Q: Which surface of the target, lactoylglutathione lyase, does this 82-residue minibinder cover?

Target: MIQGVQVVGLYVRNQDEALAFYVDKLGFRVHTDVRNGDYRWLTVQHPDQPSFQLGLFTPGPPVHDAATAQTLQAAVAKGAMPPLVLAVADCRAAHERMCARGVEFTQEPIDRYGTVDAGFRDPSGNGWKMIEARRQG

Starting binder: GKFTIYVNADTPEEVLRTVITWFSYLKSSHERNGSKTPEMKKEFKKLKKQAYKAFRDIRRNVKEGKYKNPEEAQKDFERRMN

Predicted complex (target, then binder):
């Protein structure tokens, strides 16, 4: 029986830069950091979602040849990768805290039919939408 | 290169499963890479032999309860992979 999605990879231009962003700005924590030579398997996990890990991976060998890696890096830099969605309880409060930590939003919080959302990019150009998942009870 | 590992794990078994997951991903990626050189194939064969030996030995140690905490399993992986 499938128990869920354990790890999803996200392409980043620099793993140390991405790690600092996800940990220091978004409140994730390192879950796994395995290094073997120049290859680094790096995952982060949000404390409120312990069954899921976000892999912070660079395009390159041994996974991709150089041409494919370059294509993926270019696509990431253009913001062409699939958008990602974060759930928050209070989008305006989260936005205020993230701004204080240095996150630059590409879309400020806006109420859309009773749901507040905002948008930002990580340092690699990956786009995130931050959306209120539900109102407080 | 040097092998190092950190896993935010509660048990030695979680450390073992995590390293197996890492290696399974790497193995699948190696198999799909159509641009492998003979040197890359040779280096991967060496890594595979080393990793599978470590998995077997550490799995036995996990089953026998030889690690007091996840950190002991991590250090044992580092010893065996270096």
């Amino acid at each position: 029986m499938i128990q869920g999605v354990q790890v999803v990879g996200l392409y980043v231009r620099n793993q140390d830069e991405a790690l600092a962003f996800y940990v220091d700005k978004l409140g994730f924590r390192v879950h796994t950091d395995v290094r073997n030579g120049d290859y680094r398997w790096l995952t982060v996990q949000h404390p409120d979602q312990p069954s899921f890990q976000l892999g912070l991976f660079t395009p390159g060998p041994p996974v991709h040849d150089a041409a494919t890696a370059q294509t993926l890096q270019a696509a990431v830099a253009k913001g062409a990768m699939p958008p990602l969605v974060l759930a928050v309880a209070d989008c305006r409060a989260a936005h205020e805290r993230m701004c204080a930590r240095g996150v630059e939003f590409t879309q400020e919080p806006i109420d859309r039919y009773g749901t507040v959302d905002a948008g930002f990019r990580d340092p690699s150009g990956n786009g995130w939408k931050m959306i209120e998942a539900r109102r407080q009870g | 290169g040097k092998f190092t590992i950190y896993v935010n794990a509660d048990t030695p078994e979680e450390v073992l499963r995590t390293v197996i997951t890492w290696f399974s991903y790497l193995k699948s990626s190696h198999e799909r890479n159509g641009s492998k050189t003979p040197e890359m194939k040779k280096e991967f064969k060496k890594l595979k032999k080393q990793a599978y030996k470590a998995f077997r030995d550490i799995r036995r140690n996990v089953k026998e309860g030889k690690y007091k905490n996840p950190e002991e399993a991590q250090k044992d992986f580092e010893r065996r992979m270096n």

A: It covers an exposed strand edge, the adjoining sheet face and a nearby loop. The binder's strand pairs with target residues H31 to G37, while its first helix lies across the sheet and reaches target P62 and V63. All structures and outcomes here are computed, not measured.

Q: Each design builds on the best so far, the reference. What does W22F/H30Y do?

A: Binder W22 rests on target V34 and W41; H30 has no steady partner. The modelled interface improves, making this the reference. F22 adds target Y39 and Y30 meets P62, so either could be helping through extra packing.

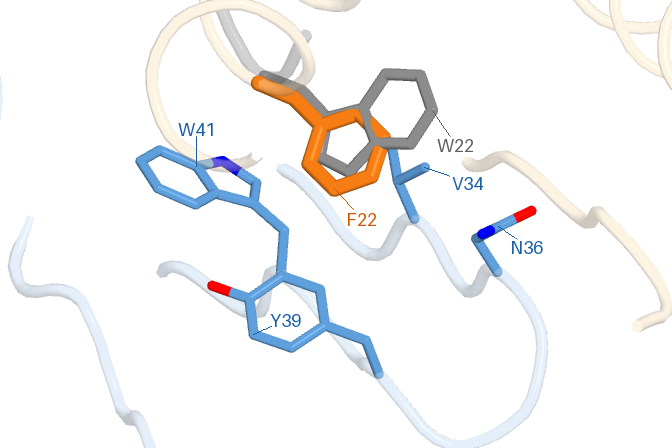
W22F beside target V34, N36, Y39 and W41, with the old side chain gray, the new orange and the target's residues blue. Each close-up shows one of several predicted models, with close polar atoms joined by dashes; the description keeps to bonds found in a majority of the models.

Q: What about F3Y/I5K/L47R?

A: Binder F3 and I5 both touch target V34, and L47 touches N36. The calculation strongly disfavors the design and finds no reliable pose. Charge beside the nonpolar V34 is a plausible cause, though no edit is isolated.

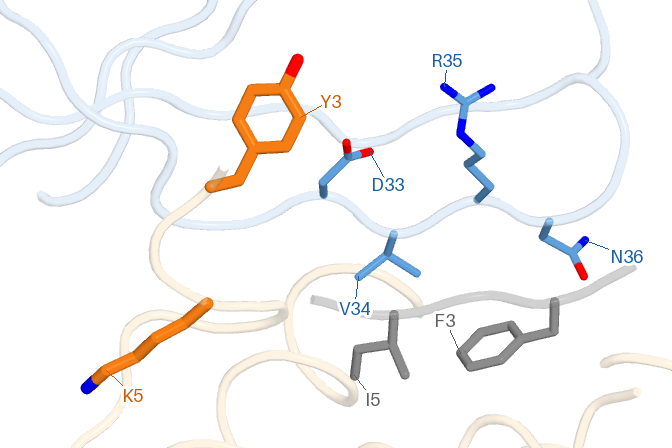
F3Y/I5K laid onto the reference pose, with target D33, V34, R35 and N36.

Q: And F3L/Y6N/N33Y?

A: Binder F3 contacts target V34, Y6 lies on V30, and N33 pairs backbones with D65. The combination is predicted to be deleterious. Y33 gains target H64 and T68, but L3 shifts to N36 and N6 leaves V30, suggesting that lost strand packing outweighs the gain.

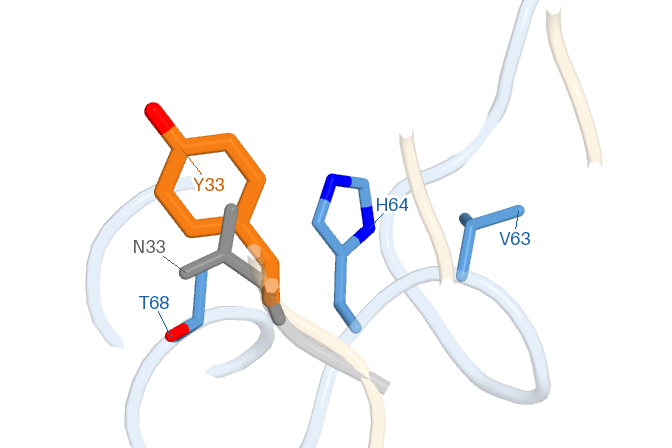
N33Y with target V63, H64 and T68.

Q: How does F3H/E14L/G34S fare?

A: Binder F3 sits on target V34, while E14 grazes H31 and G34 skims the P62 loop. The modelled interface deteriorates sharply. H3 trades V34 for a hydrogen bond to target N36, and binder Y30 and M40 lose P62. Weaker hydrophobic packing at both ends may explain it.

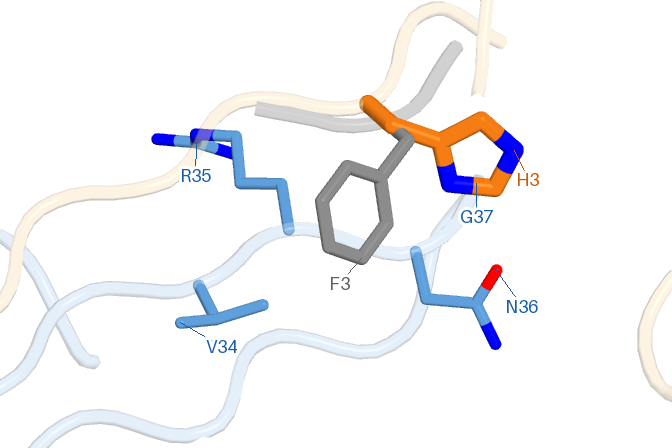
F3H with target V34, R35, N36 and G37.

Q: What happens with T4M/Y6W/L47N?

A: Binder T4 pairs backbones with target R35, Y6 covers V30, and L47 meets N36. This is predicted to be neutral, so the reference stays. M4 adds packing against R35, W6 spans V30 and H31, and N47 hydrogen-bonds to N36. Extra contacts bring no evident benefit, but another aromatic seems tolerated at position 6.

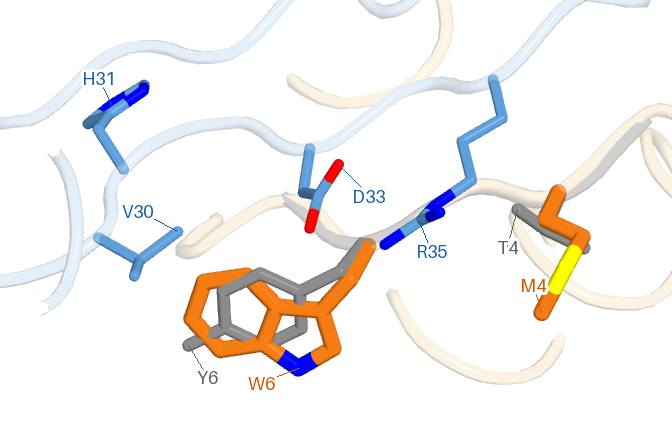
Y6W/T4M with target V30, H31, D33 and R35.

Q: And I5K/S35T?

A: Binder I5 leans on target V34, and S35 shares a backbone hydrogen bond with P62. The pair is predicted to destabilize the complex greatly, leaving no dependable pose. Both I5K designs behave this way, which points toward the cost of burying lysine.

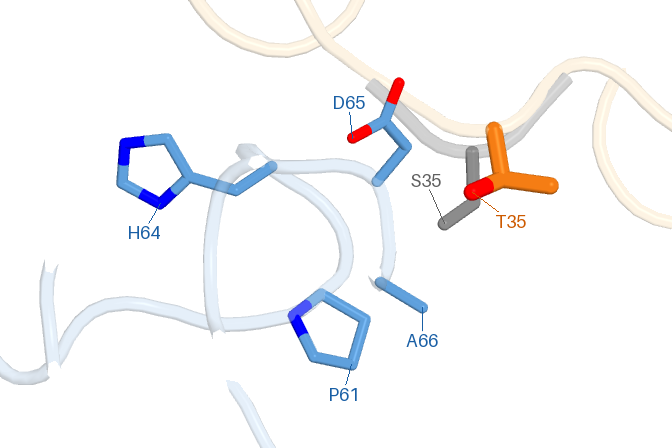
S35T with target P61, H64, D65 and A66.

Q: What does Y6R/S35D/K53E give?

A: Binder Y6 touches target V30, S35 bonds to the P62 backbone, and K53 has no regular contact. The calculation disfavors it. D35 adds target P61, while R6 keeps the backbone bond to D33 but loses V30, possibly the costlier change.

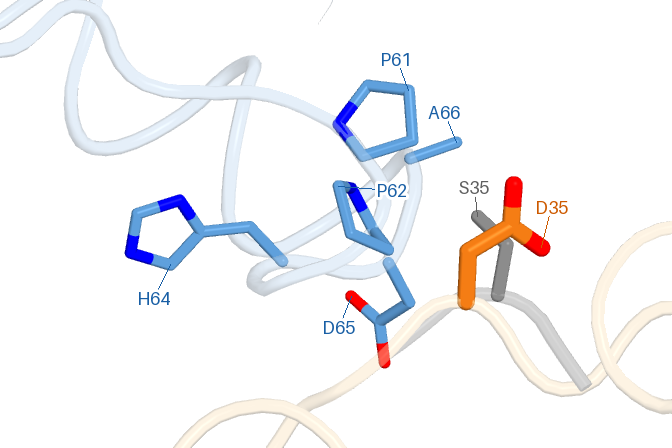
S35D with target P61, P62, H64, D65 and A66.

Q: How about T4Q/V7N/L26F?

A: Binder T4 pairs with target R35, V7 brushes H31 and T32, and L26 rests on Y39. The modelled interface deteriorates. F26 reaches target P62 and V63 as well, but binder K2 loses its backbone bond to G37. Asparagine suits strands less than valine does and may loosen the pairing.

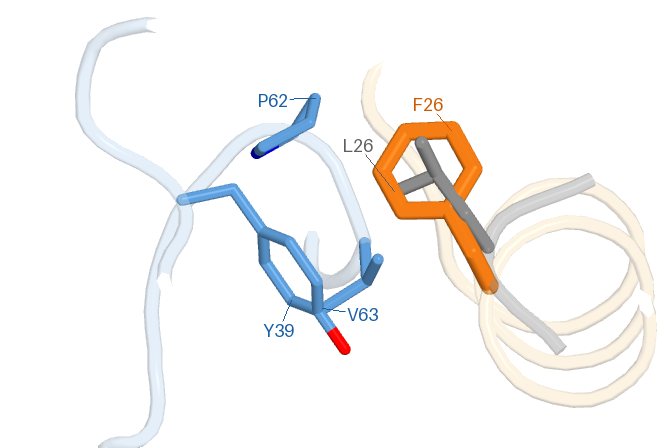
L26F with target Y39, P62 and V63.

Q: And Y6L/Y25M/Y30F?

A: These binder tyrosines contact target V30, W41 and P62, respectively. Replacing them is predicted to be deleterious. M25 and F30 keep their partners, whereas L6 loses V30, hinting that hydrophobicity alone is insufficient there.

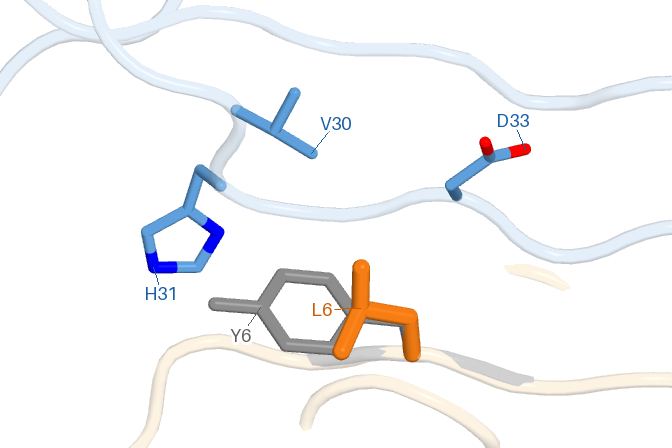
Y6L with target V30, H31 and D33.

Q: What comes of K2Y/S29G/Y30E?

A: Binder K2 bonds to the backbone of target G37, S29 touches V63, and Y30 touches P62. This design is disfavored by the calculation. Y2 gains packing on target N36 and G37, but G29 hardly reaches V63 and binder M40 loses P62. Glycine may weaken the helix, and glutamate may suit the proline surface poorly.

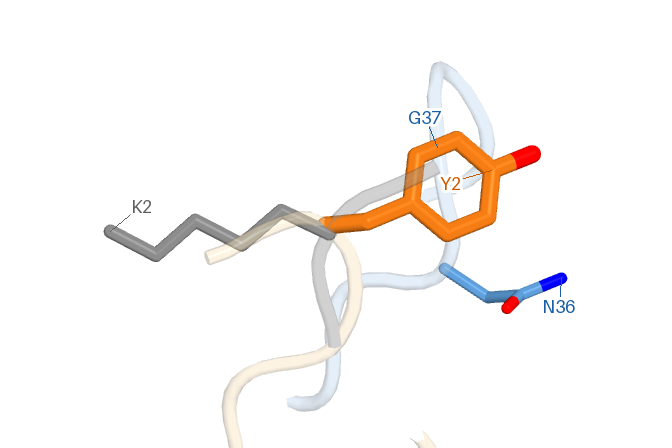
K2Y with target N36 and G37.

Q: What about G1T/Y6K/V7L?

A: Binder Y6 lies on target V30, while G1 and V7 make only glancing contacts. The edits are predicted to be strongly deleterious. T1 gains target N36 and L7 gains T32, but K6 leaves V30 and binder N33 loses its bond to D65. Those losses may contribute, without clearly explaining so large a drop.

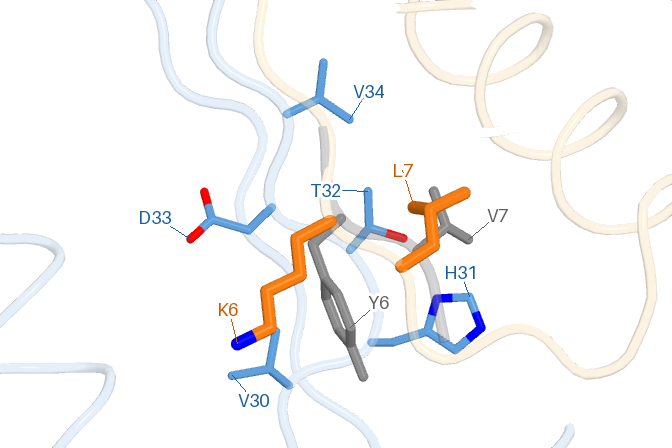
Y6K/V7L with target V30, H31, T32, D33 and V34.

Q: And Y6I/G34H/M40E?

A: Binder Y6 covers target V30, G34 skims the loop, and M40 rests on P62. The modelled interface deteriorates markedly. I6 loses V30, and neither H34 nor E40 holds a contact. Giving up two nonpolar patches probably matters.

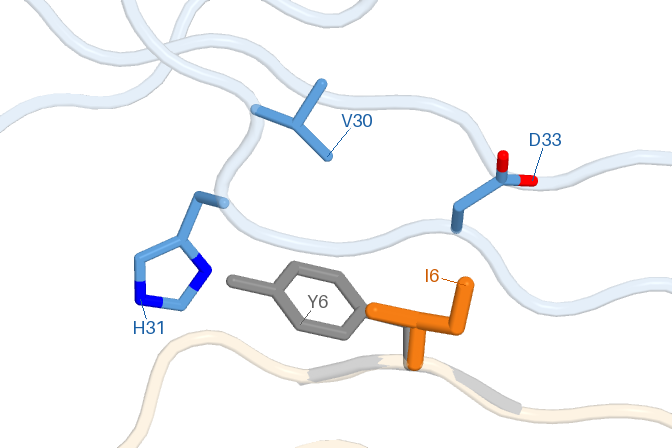
Y6I with target V30, H31 and D33.

Q: How does Y6S/G34R/S35V compare?

A: Binder Y6 meets target V30, G34 grazes the loop, and S35 bonds to the P62 backbone. The set is predicted to destabilize the complex. S6 misses V30, R34 and V35 have no steady partners, and binder M40 leaves P62. Both strand packing and loop fit appear to suffer.

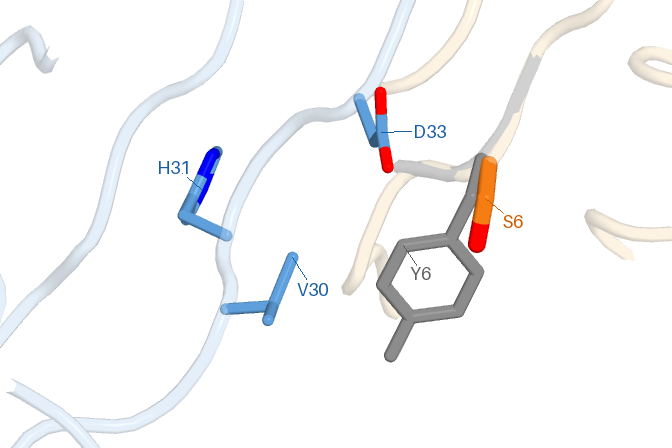
Y6S with target V30, H31 and D33.

Q: What does I5R/S35T do?

A: Binder I5 contacts target V34, and S35 pairs with P62. The calculation heavily disfavors this, and no trustworthy pose emerges. S35T is not cleared, but all three designs lacking a pose put a positive charge at position 5, making that the likelier cause.

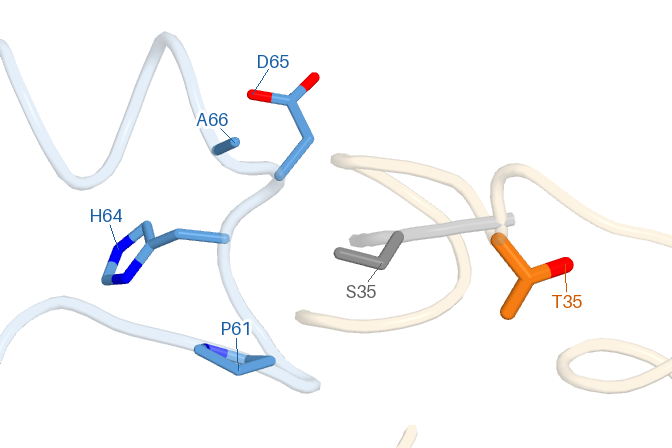
S35T laid onto the reference pose, with target P61, H64, D65 and A66.

Q: And I5L/F22W/M40W?

A: Binder I5 touches target V34, F22 touches V34, Y39 and W41, and M40 touches P62. The combination is predicted to be beneficial and becomes the reference. W40 spans target P61 and P62, while L5 only brushes D33 and V34, and W22 drops Y39. Wider proline coverage might help, but the contacts do not settle which edit is responsible.

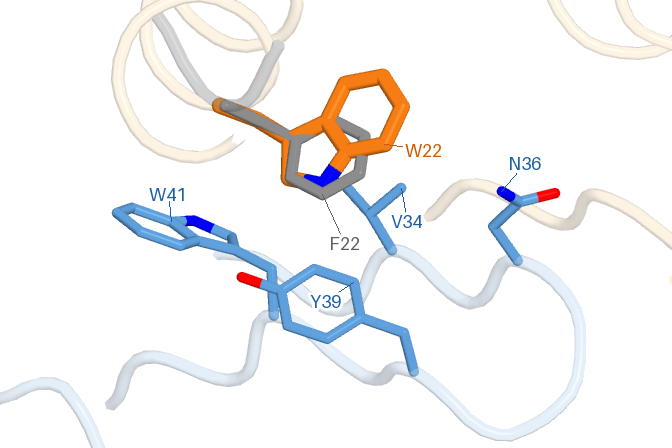
F22W with target V34, N36, Y39 and W41.

Q: What about Y6R/V7T/T18Q?

A: Binder Y6 now covers target V30 and H31, V7 grazes H31 and T32, and T18 rests on T32. The modelled interface deteriorates. T7 hydrogen-bonds to target H31 and T32, and Q18 to T32 and Q53, yet R6 loses the ring's packing. New polar bonds, which must compete with water, apparently do not compensate.

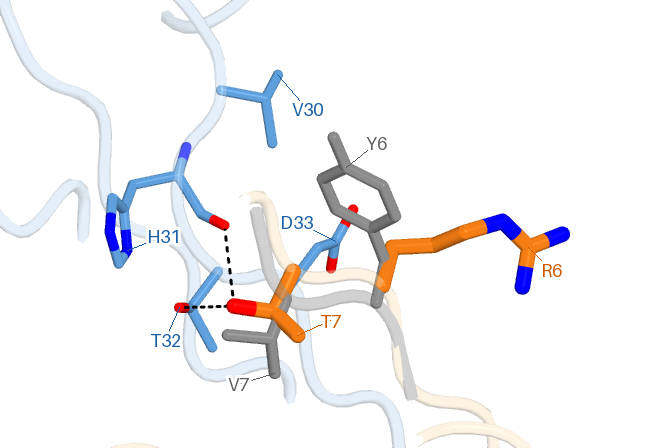
Y6R/V7T with target V30, H31, T32 and D33.

Q: How does Y30H/N33S/W40M fare?

A: Binder Y30 lies on target P62, N33 pairs backbones with D65, and W40 covers P61 and P62. The calculation favors this design, so it becomes the reference. H30 and S33 hydrogen-bond to the backbones of target P62 and V63, respectively. Binder M40 stretches along P61 to D65, and S35 bonds to H64 and D65. Together, the smaller side chains may let the target loop settle closer.

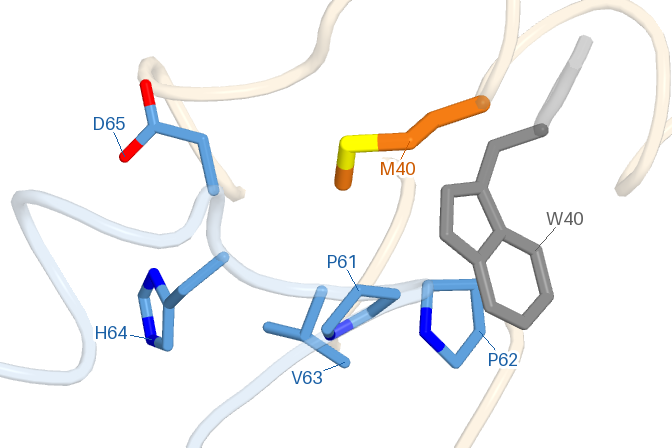
W40M with target P61, P62, V63, H64 and D65.

Q: Which design is best overall?

A: It is that latest reference: GKFTLYVNADTPEEVLRTVITWFSYLKSSHERSGSKTPEMKKEFKKLKKQAYKAFRDIRRNVKEGKYKNPEEAQKDFERRMN

Its modelled interface is far better than the start's. Positions 22, 30 and 40 are back to their starting residues, so the net difference is just I5L/N33S, and no design separates those two edits' contributions.

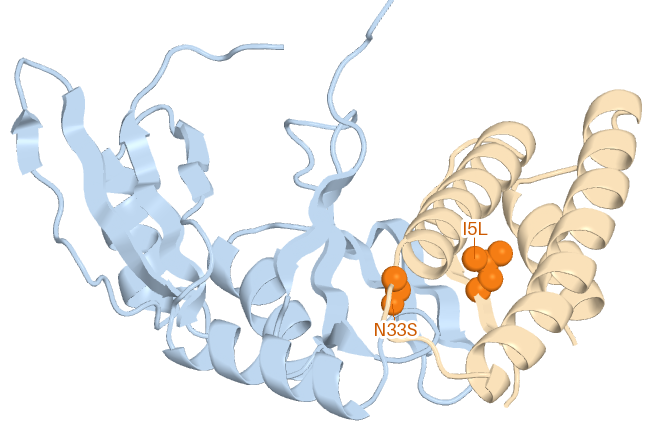
The whole final complex, target pale blue and binder pale orange, with the I5L/N33S side chains as orange spheres.

Q: So what does this target want from a binder?

A: The predictions favor a strand whose positions 4, 6 and 8 pair with the backbone of target R35, D33 and H31. It carries phenylalanine at 3 against target V34, an aliphatic residue at 5, and an aromatic at 6 over V30. On the binder's first helix, an aromatic at 22, with Y25 and L26, covers the patch around target V34, Y39 and W41. At the target's P61 to D65 loop, they favor compact hydrogen-bonding residues at binder 30, 33 and 35, with a nonpolar side chain at 40.

They disfavor designs with positive charge at binder 5, a nonaromatic residue at 6, or glutamate beside target P62, although each of these comes bundled with other edits. Designs that add contacts elsewhere while giving up the packing on target V30 are consistently predicted to be worse.